Interviewer: The target is a universal stress protein from a Magnetococcales bacterium, with this sequence: MNTLRRIIAVIDLFSPESRVGAIAIATARQHAAELHFVALFDHIIPWQAGDQPPPGSPQERFVLIETQLRERLRHYAAHSGSPDASCTIITGPPGEELCQMAHEWHADLILADRQTSRTLRNSWVPWLSPITSFPCKIEIVAEERRHRLLHVLDFMRMIKKKRGSGGLPPGC

The starting nanobody, numbered sequentially along its chain, is: QVQLQESGGGLVQAGGSLRLSCAASGNNFVLDDFGWYRQAPGKEREFVAAIYWNGRTDYADSVKGRFTISRDNAKNTVYLQMNSLKPEDTAVYYCASFNYDYWGQGTQVTVSS

Here is the predicted structure of the unmutated complex.
């Protein structure tokens, strides 16, 4: 393994018991590495099986959800032991885009939990790249049982109450 | 300490073109998402265009087809190409870094009729 200078932590914002962020922060401190937090839009996909979508057109719903995910990730970072870590939401195919991000940033390590690993694999686009497309190791942090679906549903209910607040693209 | 410096504003006749630049420093540019906003006197700041770390773009309906946002990761710079300018495009234009929630100082664009 090379010197760890850049670490990506893929945060499941709906798994509050997850240790991925804590381990990433500790690892970054140990190696004086830069830390980047990522959350996946696809982490909310399971809600579609059990609840009504937020109001509005598909585009309006996408913008609202992405805006609220960005706020949630920034809040996570602000209350972590690494409040200065940069944050990004991946909204496209998670495996492809995480791989592109790791290449462009020259990431040395990616940390993710088991559920996130499944999300990455299930969205993998076969034509994108062969087996060894990632430029670095993806370390899976083992997780115990989670009440993820409930947290996703609570998030979606909160978004529905905002009724088109934000009508703006991400940020601000 | 993120810094965003806009440039390229000025006075132009209706139907003309301008290209705004936003030079960024102190951020993780390659992973950052950016936007252009504008504010006319007496009005609230409104969204113009956004460009994401992966190159995707979004535009306000009022500028679609006339404005193009782009980025150059080698130069840490975001651009806004503004064509077919109208007097209602007159405003101070601001660059914003979404991942750091930081704003530039703005550059004035004035479109004369």
């Amino acid at each position: 393994m090379n010197t760890l200078r850049r670490i990506i932590a893929v945060i499941d914002l709906f798994s509050p018991e997850s240790r991925v962020g804590a381990i990433a922060i500790a690892t970054a401190r140990q190696h004086a590495a830069e830390l980047h937090f990522v959350a996946l839009f696809d982490h909310i996909i399971p809600w579609q099986a059990g609840d009504q979508p937020p109001p509005g057109s598909p585009q309006e719903r996408f913008v609202l959800i992405e805006t609220q995910l960005r706020e949630r990730l920034r809040h996570y970072a602000a209350h972590s032991g690494s409040p200065d870590a940069s944050c990004t939401i991946i909204t496209g195919p998670p495996g492809e885009e995480l791989c592109q991000m790791a290449h462009e940033w020259h990431a040395d390590l990616i940390l993710a939990d088991r559920q996130t690993s499944r999300t990455l694999r299930n969205s993998w686009v076969p034509w994108l790249s062969p087996i060894t497309s990632f430029p670095c190791k993806i370390e899976i942090v083992a997780e115990e049982r989670r009440h993820r679906l409930l947290h996703v549903l609570d998030f979606m209910r909160m978004i529905k109450k905002k009724r088109g607040s934000g009508g703006l693209p991400p940020g601000c | 300490q993120v810094q965003l410096q806009e440039s390229g504003g000025g006075l132009v006749q209706a139907g003309g073109s301008l290209r705004l630049s936003c030079a960024a420093s102190g951020n993780n540019f390659v992973l950052d998402d950016f936007g252009w906003y504008r504010q006319a006197p007496g009005k609230e700041r409104e969204f113009v265009a956004a460009i994401y770390w992966n190159g995707r773009t979004d535009y306000a309906d009022s500028v679609k087809g006339r404005f193009t946002i782009s980025r150059d990761n080698a130069k840490n710079t975001v651009y806004l190409q503004m064509n077919s300018l109208k007097p209602e495009d007159t405003a101070v234009y601001y660059c914003a870094s979404f991942n750091y929630d930081y704003w530039g100082q703005g550059t004035q664009v004035t479109v004369s009729s």

Designer: All structures and effects on binding here come from a prediction model, not from laboratory measurements.

Interviewer: The first mutant combines L31F in the binder's CDR1 with Y52S in CDR2. How does it fare?

Designer: It is predicted to bind worse, so the starting design remains the baseline. Leu31 nestles against the target's His36, Met101 and Trp105, and its backbone hydrogen-bonds to Thr88. Tyr52 only grazes the target's Glu66, Arg70 and Pro169. The mutant has no reliable placement. Phenylalanine may crowd the leucine's niche, but either mutation could be responsible.

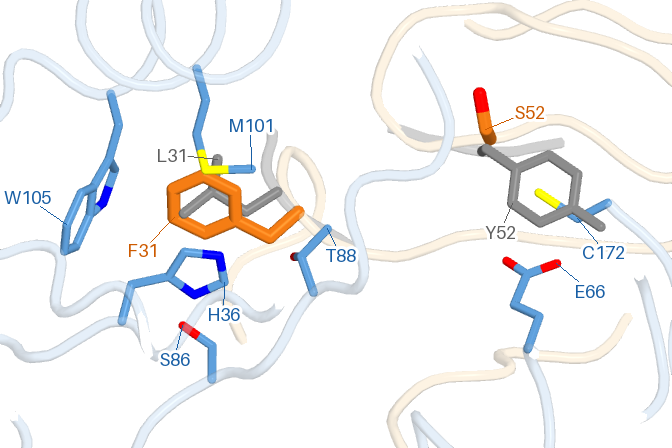
L31F and Y52S, with old side chains in gray, new ones in orange, and target residues including His36, Glu66, Met101 and Trp105 in blue. Throughout, dashed lines are the polar contacts of just the one model drawn; the text follows the consensus of the predictions, so the two can differ.

Interviewer: What about Y100E, in CDR3?

Designer: The predicted effect is negative. The binder's Tyr100 rests against Ser86 on a target strand, and with glutamate the model cannot settle on a complex. A charged group may be a poor substitute for the ring's broad surface.

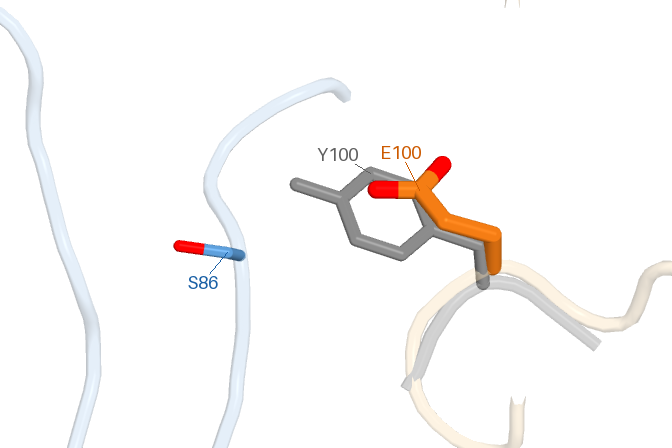
Y100E, laid onto the baseline pose beside the target's Ser86.

Interviewer: And N99F, next door?

Designer: That is a predicted loss. The binder's Asn99 hydrogen-bonds to the target's Arg70, Thr88 and the backbone of Cys87. A phenyl ring is larger and cannot make those bonds, which may be why the mutant's position is uncertain.

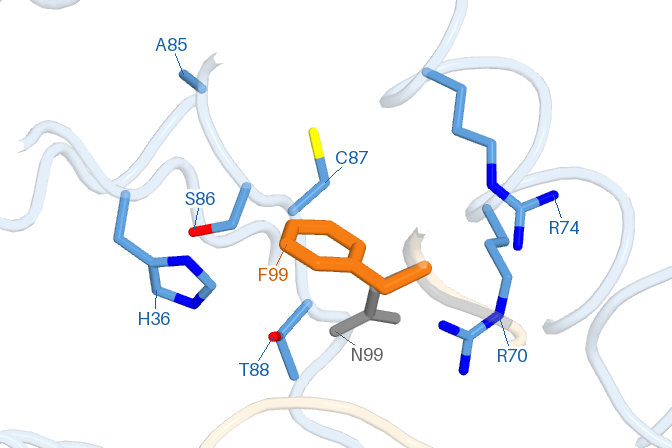
N99F, laid onto the baseline pose near the target's Arg70, Cys87 and Thr88.

Interviewer: How does W53F do in CDR2?

Designer: It is computed to be unfavorable. The binder's Trp53 lies across the target's strand residue Thr88 and helix residues Glu97, Gln100 and Met101. Phenylalanine yields no dependable pose. I infer that a smaller ring covers too little of this patch.

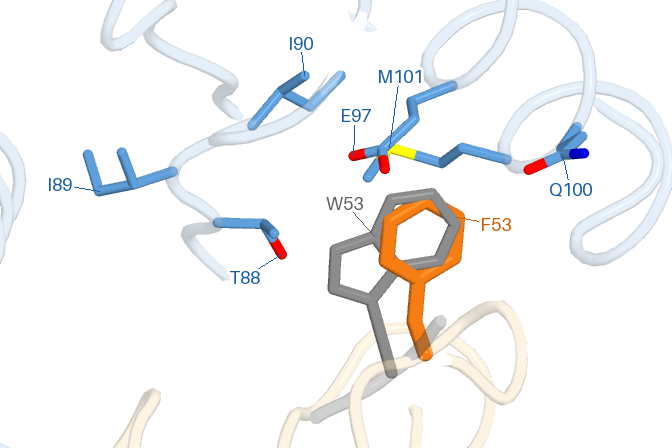
W53F with the target's Thr88, Glu97, Gln100 and Met101.

Interviewer: What happens with N28L in CDR1 and D58E in CDR2?

Designer: They bring a large predicted loss, with no convincing complex. The binder's Asn28 touches and hydrogen-bonds to the target's Trp105, while Asp58 has no steady partner. Leucine's side chain cannot supply that bond, though the pairing prevents blaming it alone.

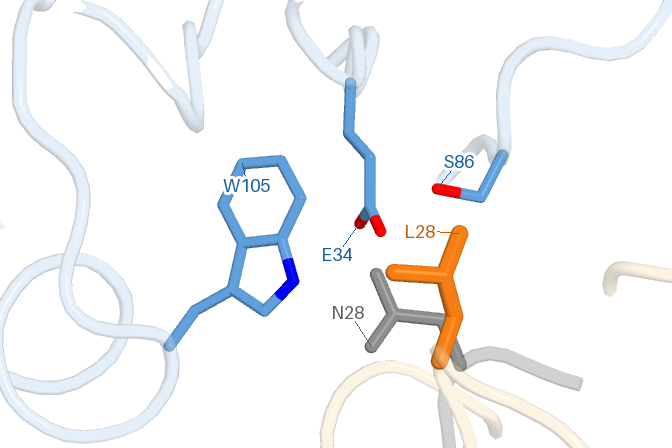
N28L, laid onto the baseline pose near the target's Glu34, Ser86 and Trp105.

Interviewer: Suppose CDR1 takes V30Q and L31A together.

Designer: That mutant is predicted to bind worse. The binder's Val30 leans on the target's Glu104, and Leu31 occupies the niche by Met101 and Trp105. Glutamine adds polarity and alanine removes most of the leucine's hydrophobic bulk. Either might explain why no clear pose emerges.

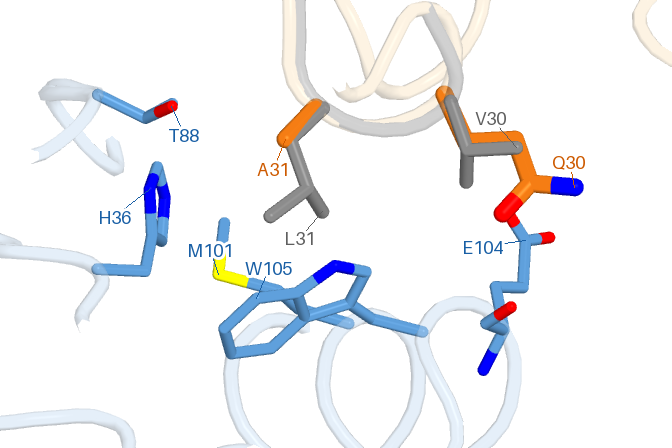
V30Q and L31A, laid onto the baseline pose by the target's His36, Met101, Glu104 and Trp105.

Interviewer: What does N28G do by itself?

Designer: It is predicted to be deleterious, and the docking becomes uncertain. Glycine removes the side chain that meets the target's Trp105, and it may also loosen the binder's loop.

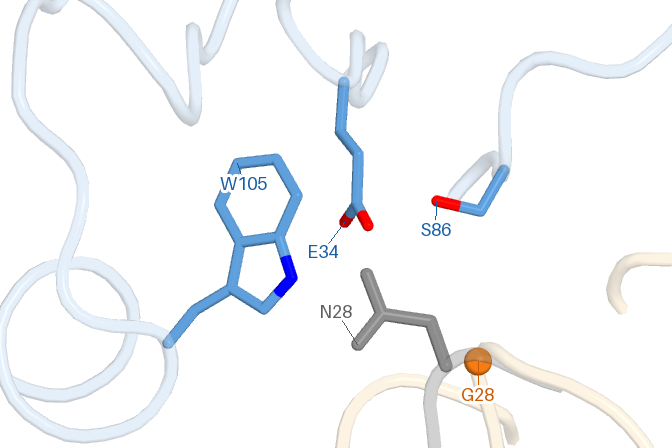
N28G near the target's Glu34, Ser86 and Trp105.

Interviewer: And N28T, which keeps a polar group?

Designer: Here too the predicted effect is negative, without a trustworthy pose. Threonine can hydrogen-bond, but it is branched and has less reach. The target's Trp105 seems to favor asparagine's particular geometry. The baseline is still the starting design.

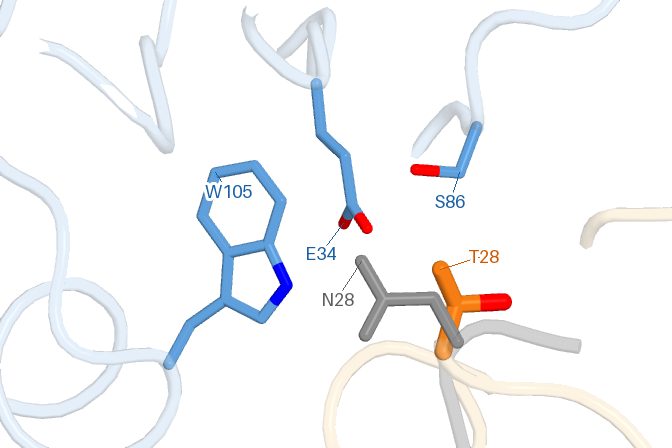
N28T near the target's Glu34, Ser86 and Trp105.

Interviewer: What comes of D33G in CDR1?

Designer: It is a predicted gain and becomes the baseline. The binder's Asp33 forms a salt bridge with the target's Arg70, whereas glycine has no steady contact, and the pose shifts. The binder's Tyr52 now meets Phe62 and Glu66 on a target helix, and framework Tyr37 meets the target's Leu168. Meanwhile, the binder's Val30 leaves Glu104, and its Asn99 loses the hydrogen bonds to Arg70 and Thr88. Removing the aspartate may allow a better overall fit that outweighs these polar bonds.

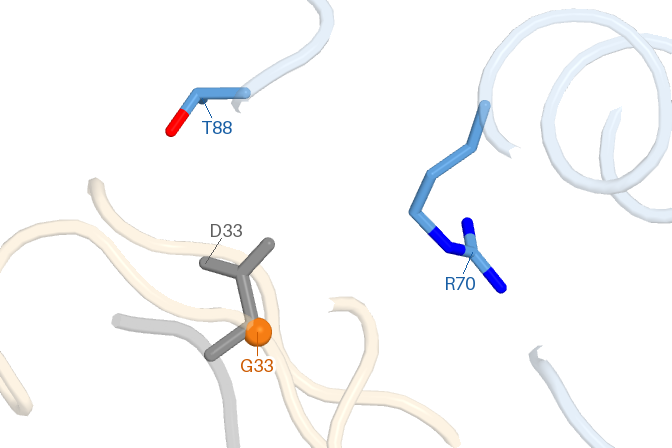
D33G with the target's Arg70 and Thr88.

Interviewer: On that baseline, how does L31Q fare?

Designer: The predicted loss is large. The binder's Leu31 still sits among the target's His36, Met101 and Trp105, but with glutamine the model finds no secure arrangement. Burying a polar amide against methionine and aromatic rings probably costs more than it returns.

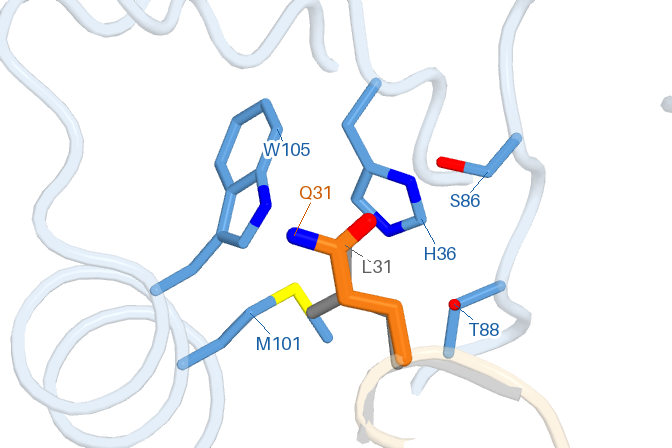
L31Q, laid onto the baseline pose among the target's His36, Met101 and Trp105.

Interviewer: What about N99Y?

Designer: It is predicted to bind much worse. Tyrosine keeps the asparagine's contact with the target's Ser86 and Cys87 but loses the hydrogen bond to the Cys87 backbone. The binder's Tyr37 also parts from the target's Leu168. Together with N99F, this suggests that the strand needs a compact hydrogen-bonding partner more than a ring.

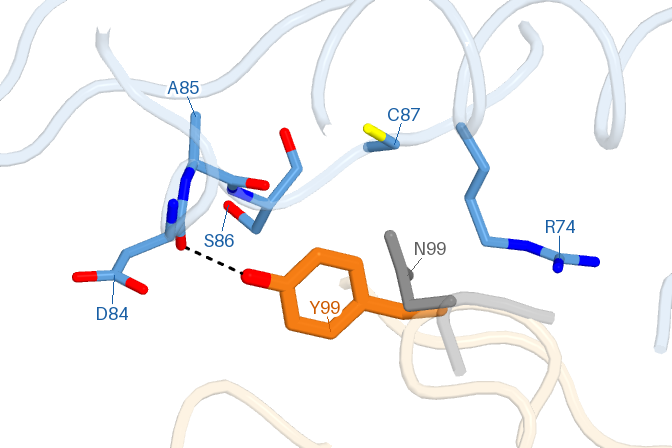
N99Y beside the target's Ala85, Ser86 and Cys87.

Interviewer: How about the conservative pair L31I and F98Y?

Designer: The pair is computed to be strongly unfavorable, with no credible placement. Isoleucine changes the branching in the niche by the target's Met101 and Trp105. Tyrosine adds a hydroxyl to Phe98, the CDR3 ring that lies against the target's Arg70. Either site may be sensitive to shape, and this mutant cannot tell us which.

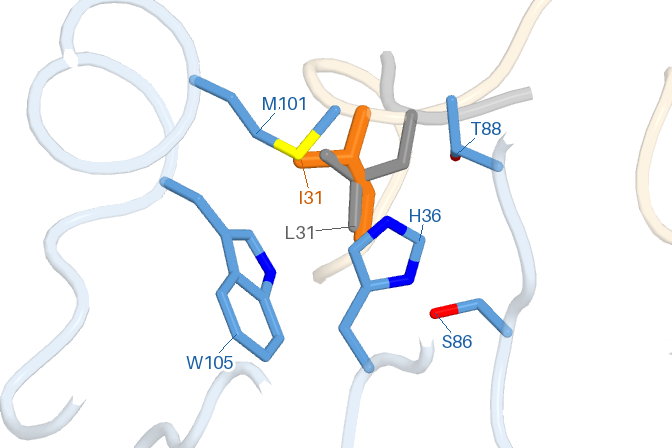
L31I with the target's His36, Thr88, Met101 and Trp105.

Interviewer: What does A96S do, at the base of CDR3?

Designer: It is predicted to be beneficial and joins D33G in the baseline. Neither alanine nor serine makes steady contact with the target, and the binder's Tyr52 loses touch with the target's Phe62. The contacts do not explain this result.

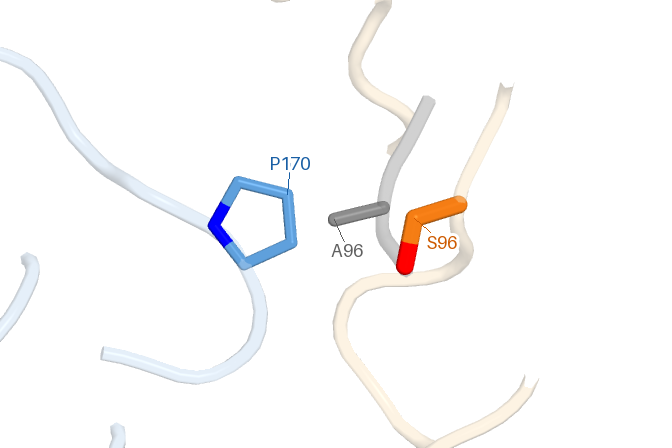
A96S with the target's Pro170.

Interviewer: And R56M in CDR2 combined with Y100R in CDR3?

Designer: This mutant is predicted to bind better, so both mutations carry forward. The binder's Met56 lies against the target's Phe62, as arginine does in the previous baseline. Arg100 only brushes the target's Arg74 and Pro170, much as the tyrosine skims Arg74. Elsewhere, the binder's Asn54 gains a hydrogen bond to the target's Thr91, and its Lys64 loses one to Gln59. An uncharged methionine plausibly suits the phenyl ring, but neither mutation can be credited alone.

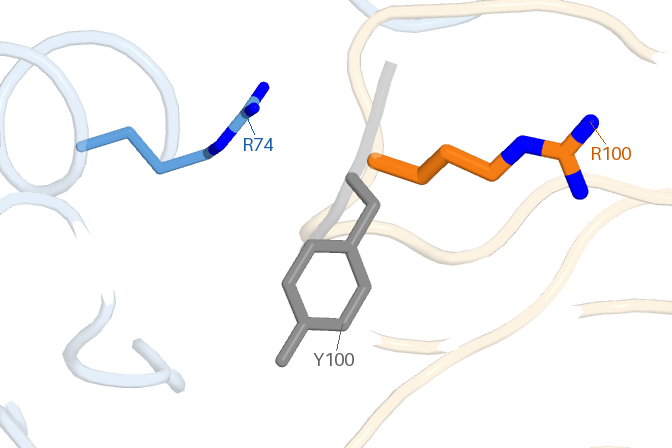
Y100R beside the target's Arg74.

Interviewer: What is the effect of F98N?

Designer: It is a large predicted loss. The binder's Phe98 lies against the target's Arg70, and an aromatic face is a good partner for arginine's flat, charged end. Asparagine offers far less surface, which may explain why the model no longer places the binder with confidence.

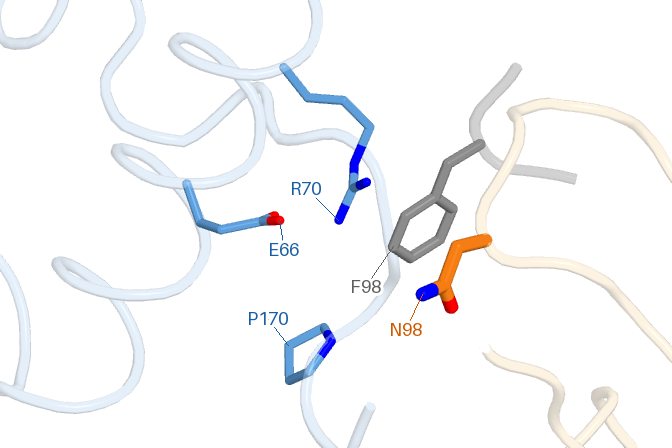
F98N with the target's Glu66, Arg70 and Pro170.

Interviewer: How does D101V fare in CDR3?

Designer: It is predicted to be about neutral, so the baseline stays. The binder's Asp101 forms a salt bridge with the target's Arg74, while valine has no lasting contact. The bridge apparently adds little, perhaps because water competes for both charges.

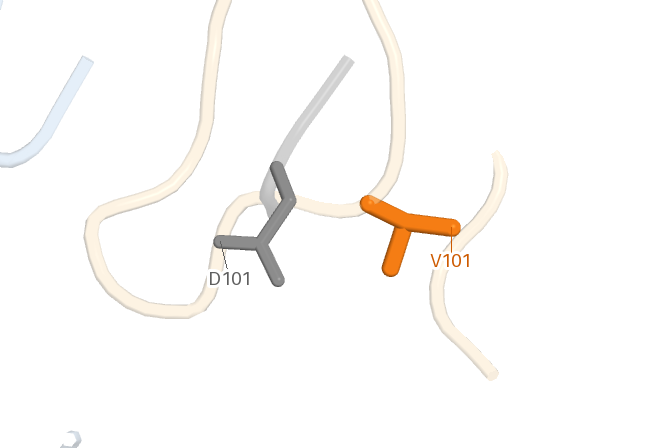
D101V, with the baseline binder laid onto the mutant's pose and no target residue close enough to draw.

Interviewer: What about D58L with F98E?

Designer: The predicted effect is negative, and neither is kept. Binder position 58 trades contact with the target's Val63 for Gln59 and Pro169. Glu98 forms a salt bridge with the target's Arg70, touches Pro170 and hydrogen-bonds through its backbone to Arg74, but it also sits near the like-charged Glu66. The binder's Val30 and Tyr52 pick up the target's Trp105 and Phe62, respectively, while its Asn54 loses Thr91. Repulsion and the missing ring may outweigh the new contacts, though D58L could contribute.

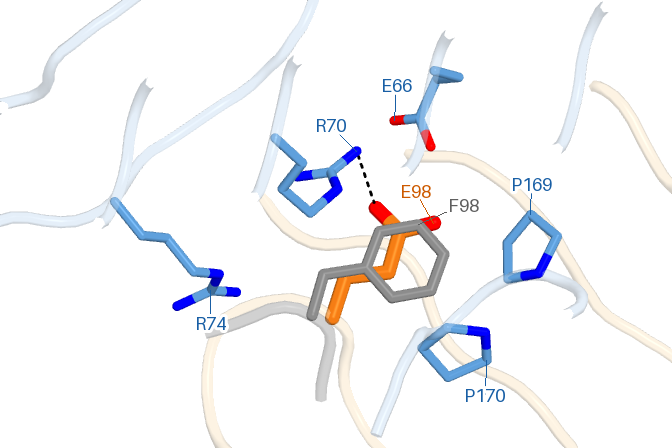
F98E with the target's Glu66, Arg70, Arg74 and Pro170.

Interviewer: And D101Y?

Designer: It is computed to be unfavorable. Tyrosine exchanges the salt bridge to the target's Arg74 for contact with Pro170, and the binder's Asn99 gains a backbone hydrogen bond to Arg74. Valine gives up the same bridge with no clear predicted cost, so the ring's bulk is the likelier problem.

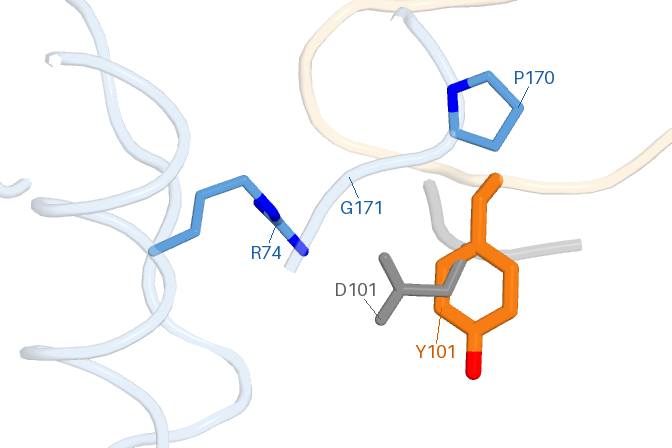
D101Y with the target's Arg74, Pro170 and Gly171.

Interviewer: Which design comes out best overall?

Designer: The one carrying D33G, R56M, A96S and Y100R. It is predicted to bind far better than the starting nanobody, although its modelled interface is only moderately confident.

Its sequence is: QVQLQESGGGLVQAGGSLRLSCAASGNNFVLDGFGWYRQAPGKEREFVAAIYWNGMTDYADSVKGRFTISRDNAKNTVYLQMNSLKPEDTAVYYCSSFNRDYWGQGTQVTVSS

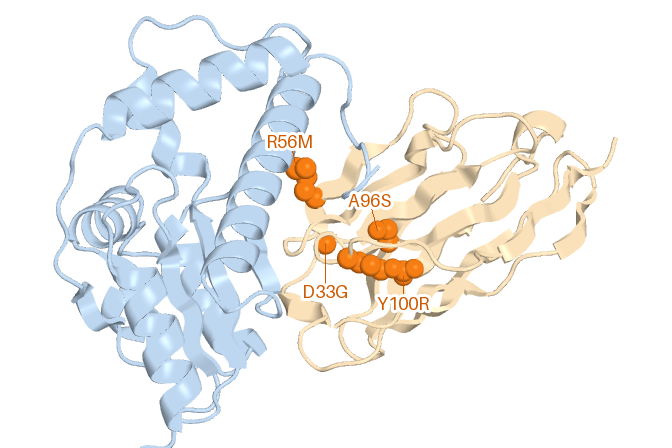
The final complex, with the target in pale blue, the binder in pale orange and side chains that differ from the start as orange spheres.

Interviewer: What does this target want from a binder?

Designer: The predictions favor close-fitting nonpolar side chains at the main anchors: leucine at binder position 31 against the target's His36, Met101 and Trp105, tryptophan at 53 across Thr88 and the adjoining helix, and phenylalanine at 98 against Arg70. They favor asparagine at 28, bonding to the target's Ser86 and Trp105, and at 99, bonding to the Cys87 backbone.

Around these, the binder's Asn54 bonds to the target's Thr91 and Glu97. Its Tyr52, Met56 and Asp58 line the helix bearing Glu66, Phe62 and Val63, and its framework Tyr37 and Trp103 meet the target's Pro169. Glycine is favored over aspartate at binder position 33, and serine over alanine at 96, though neither holds a steady contact.

The predictions argue against a polar side chain at binder position 31, smaller ones at 53 and 98, and aromatic rings at 99 and 101. They also caution against prizing salt bridges here, since those to the target's Arg70 and Arg74 appear to matter less than the fit of the anchors.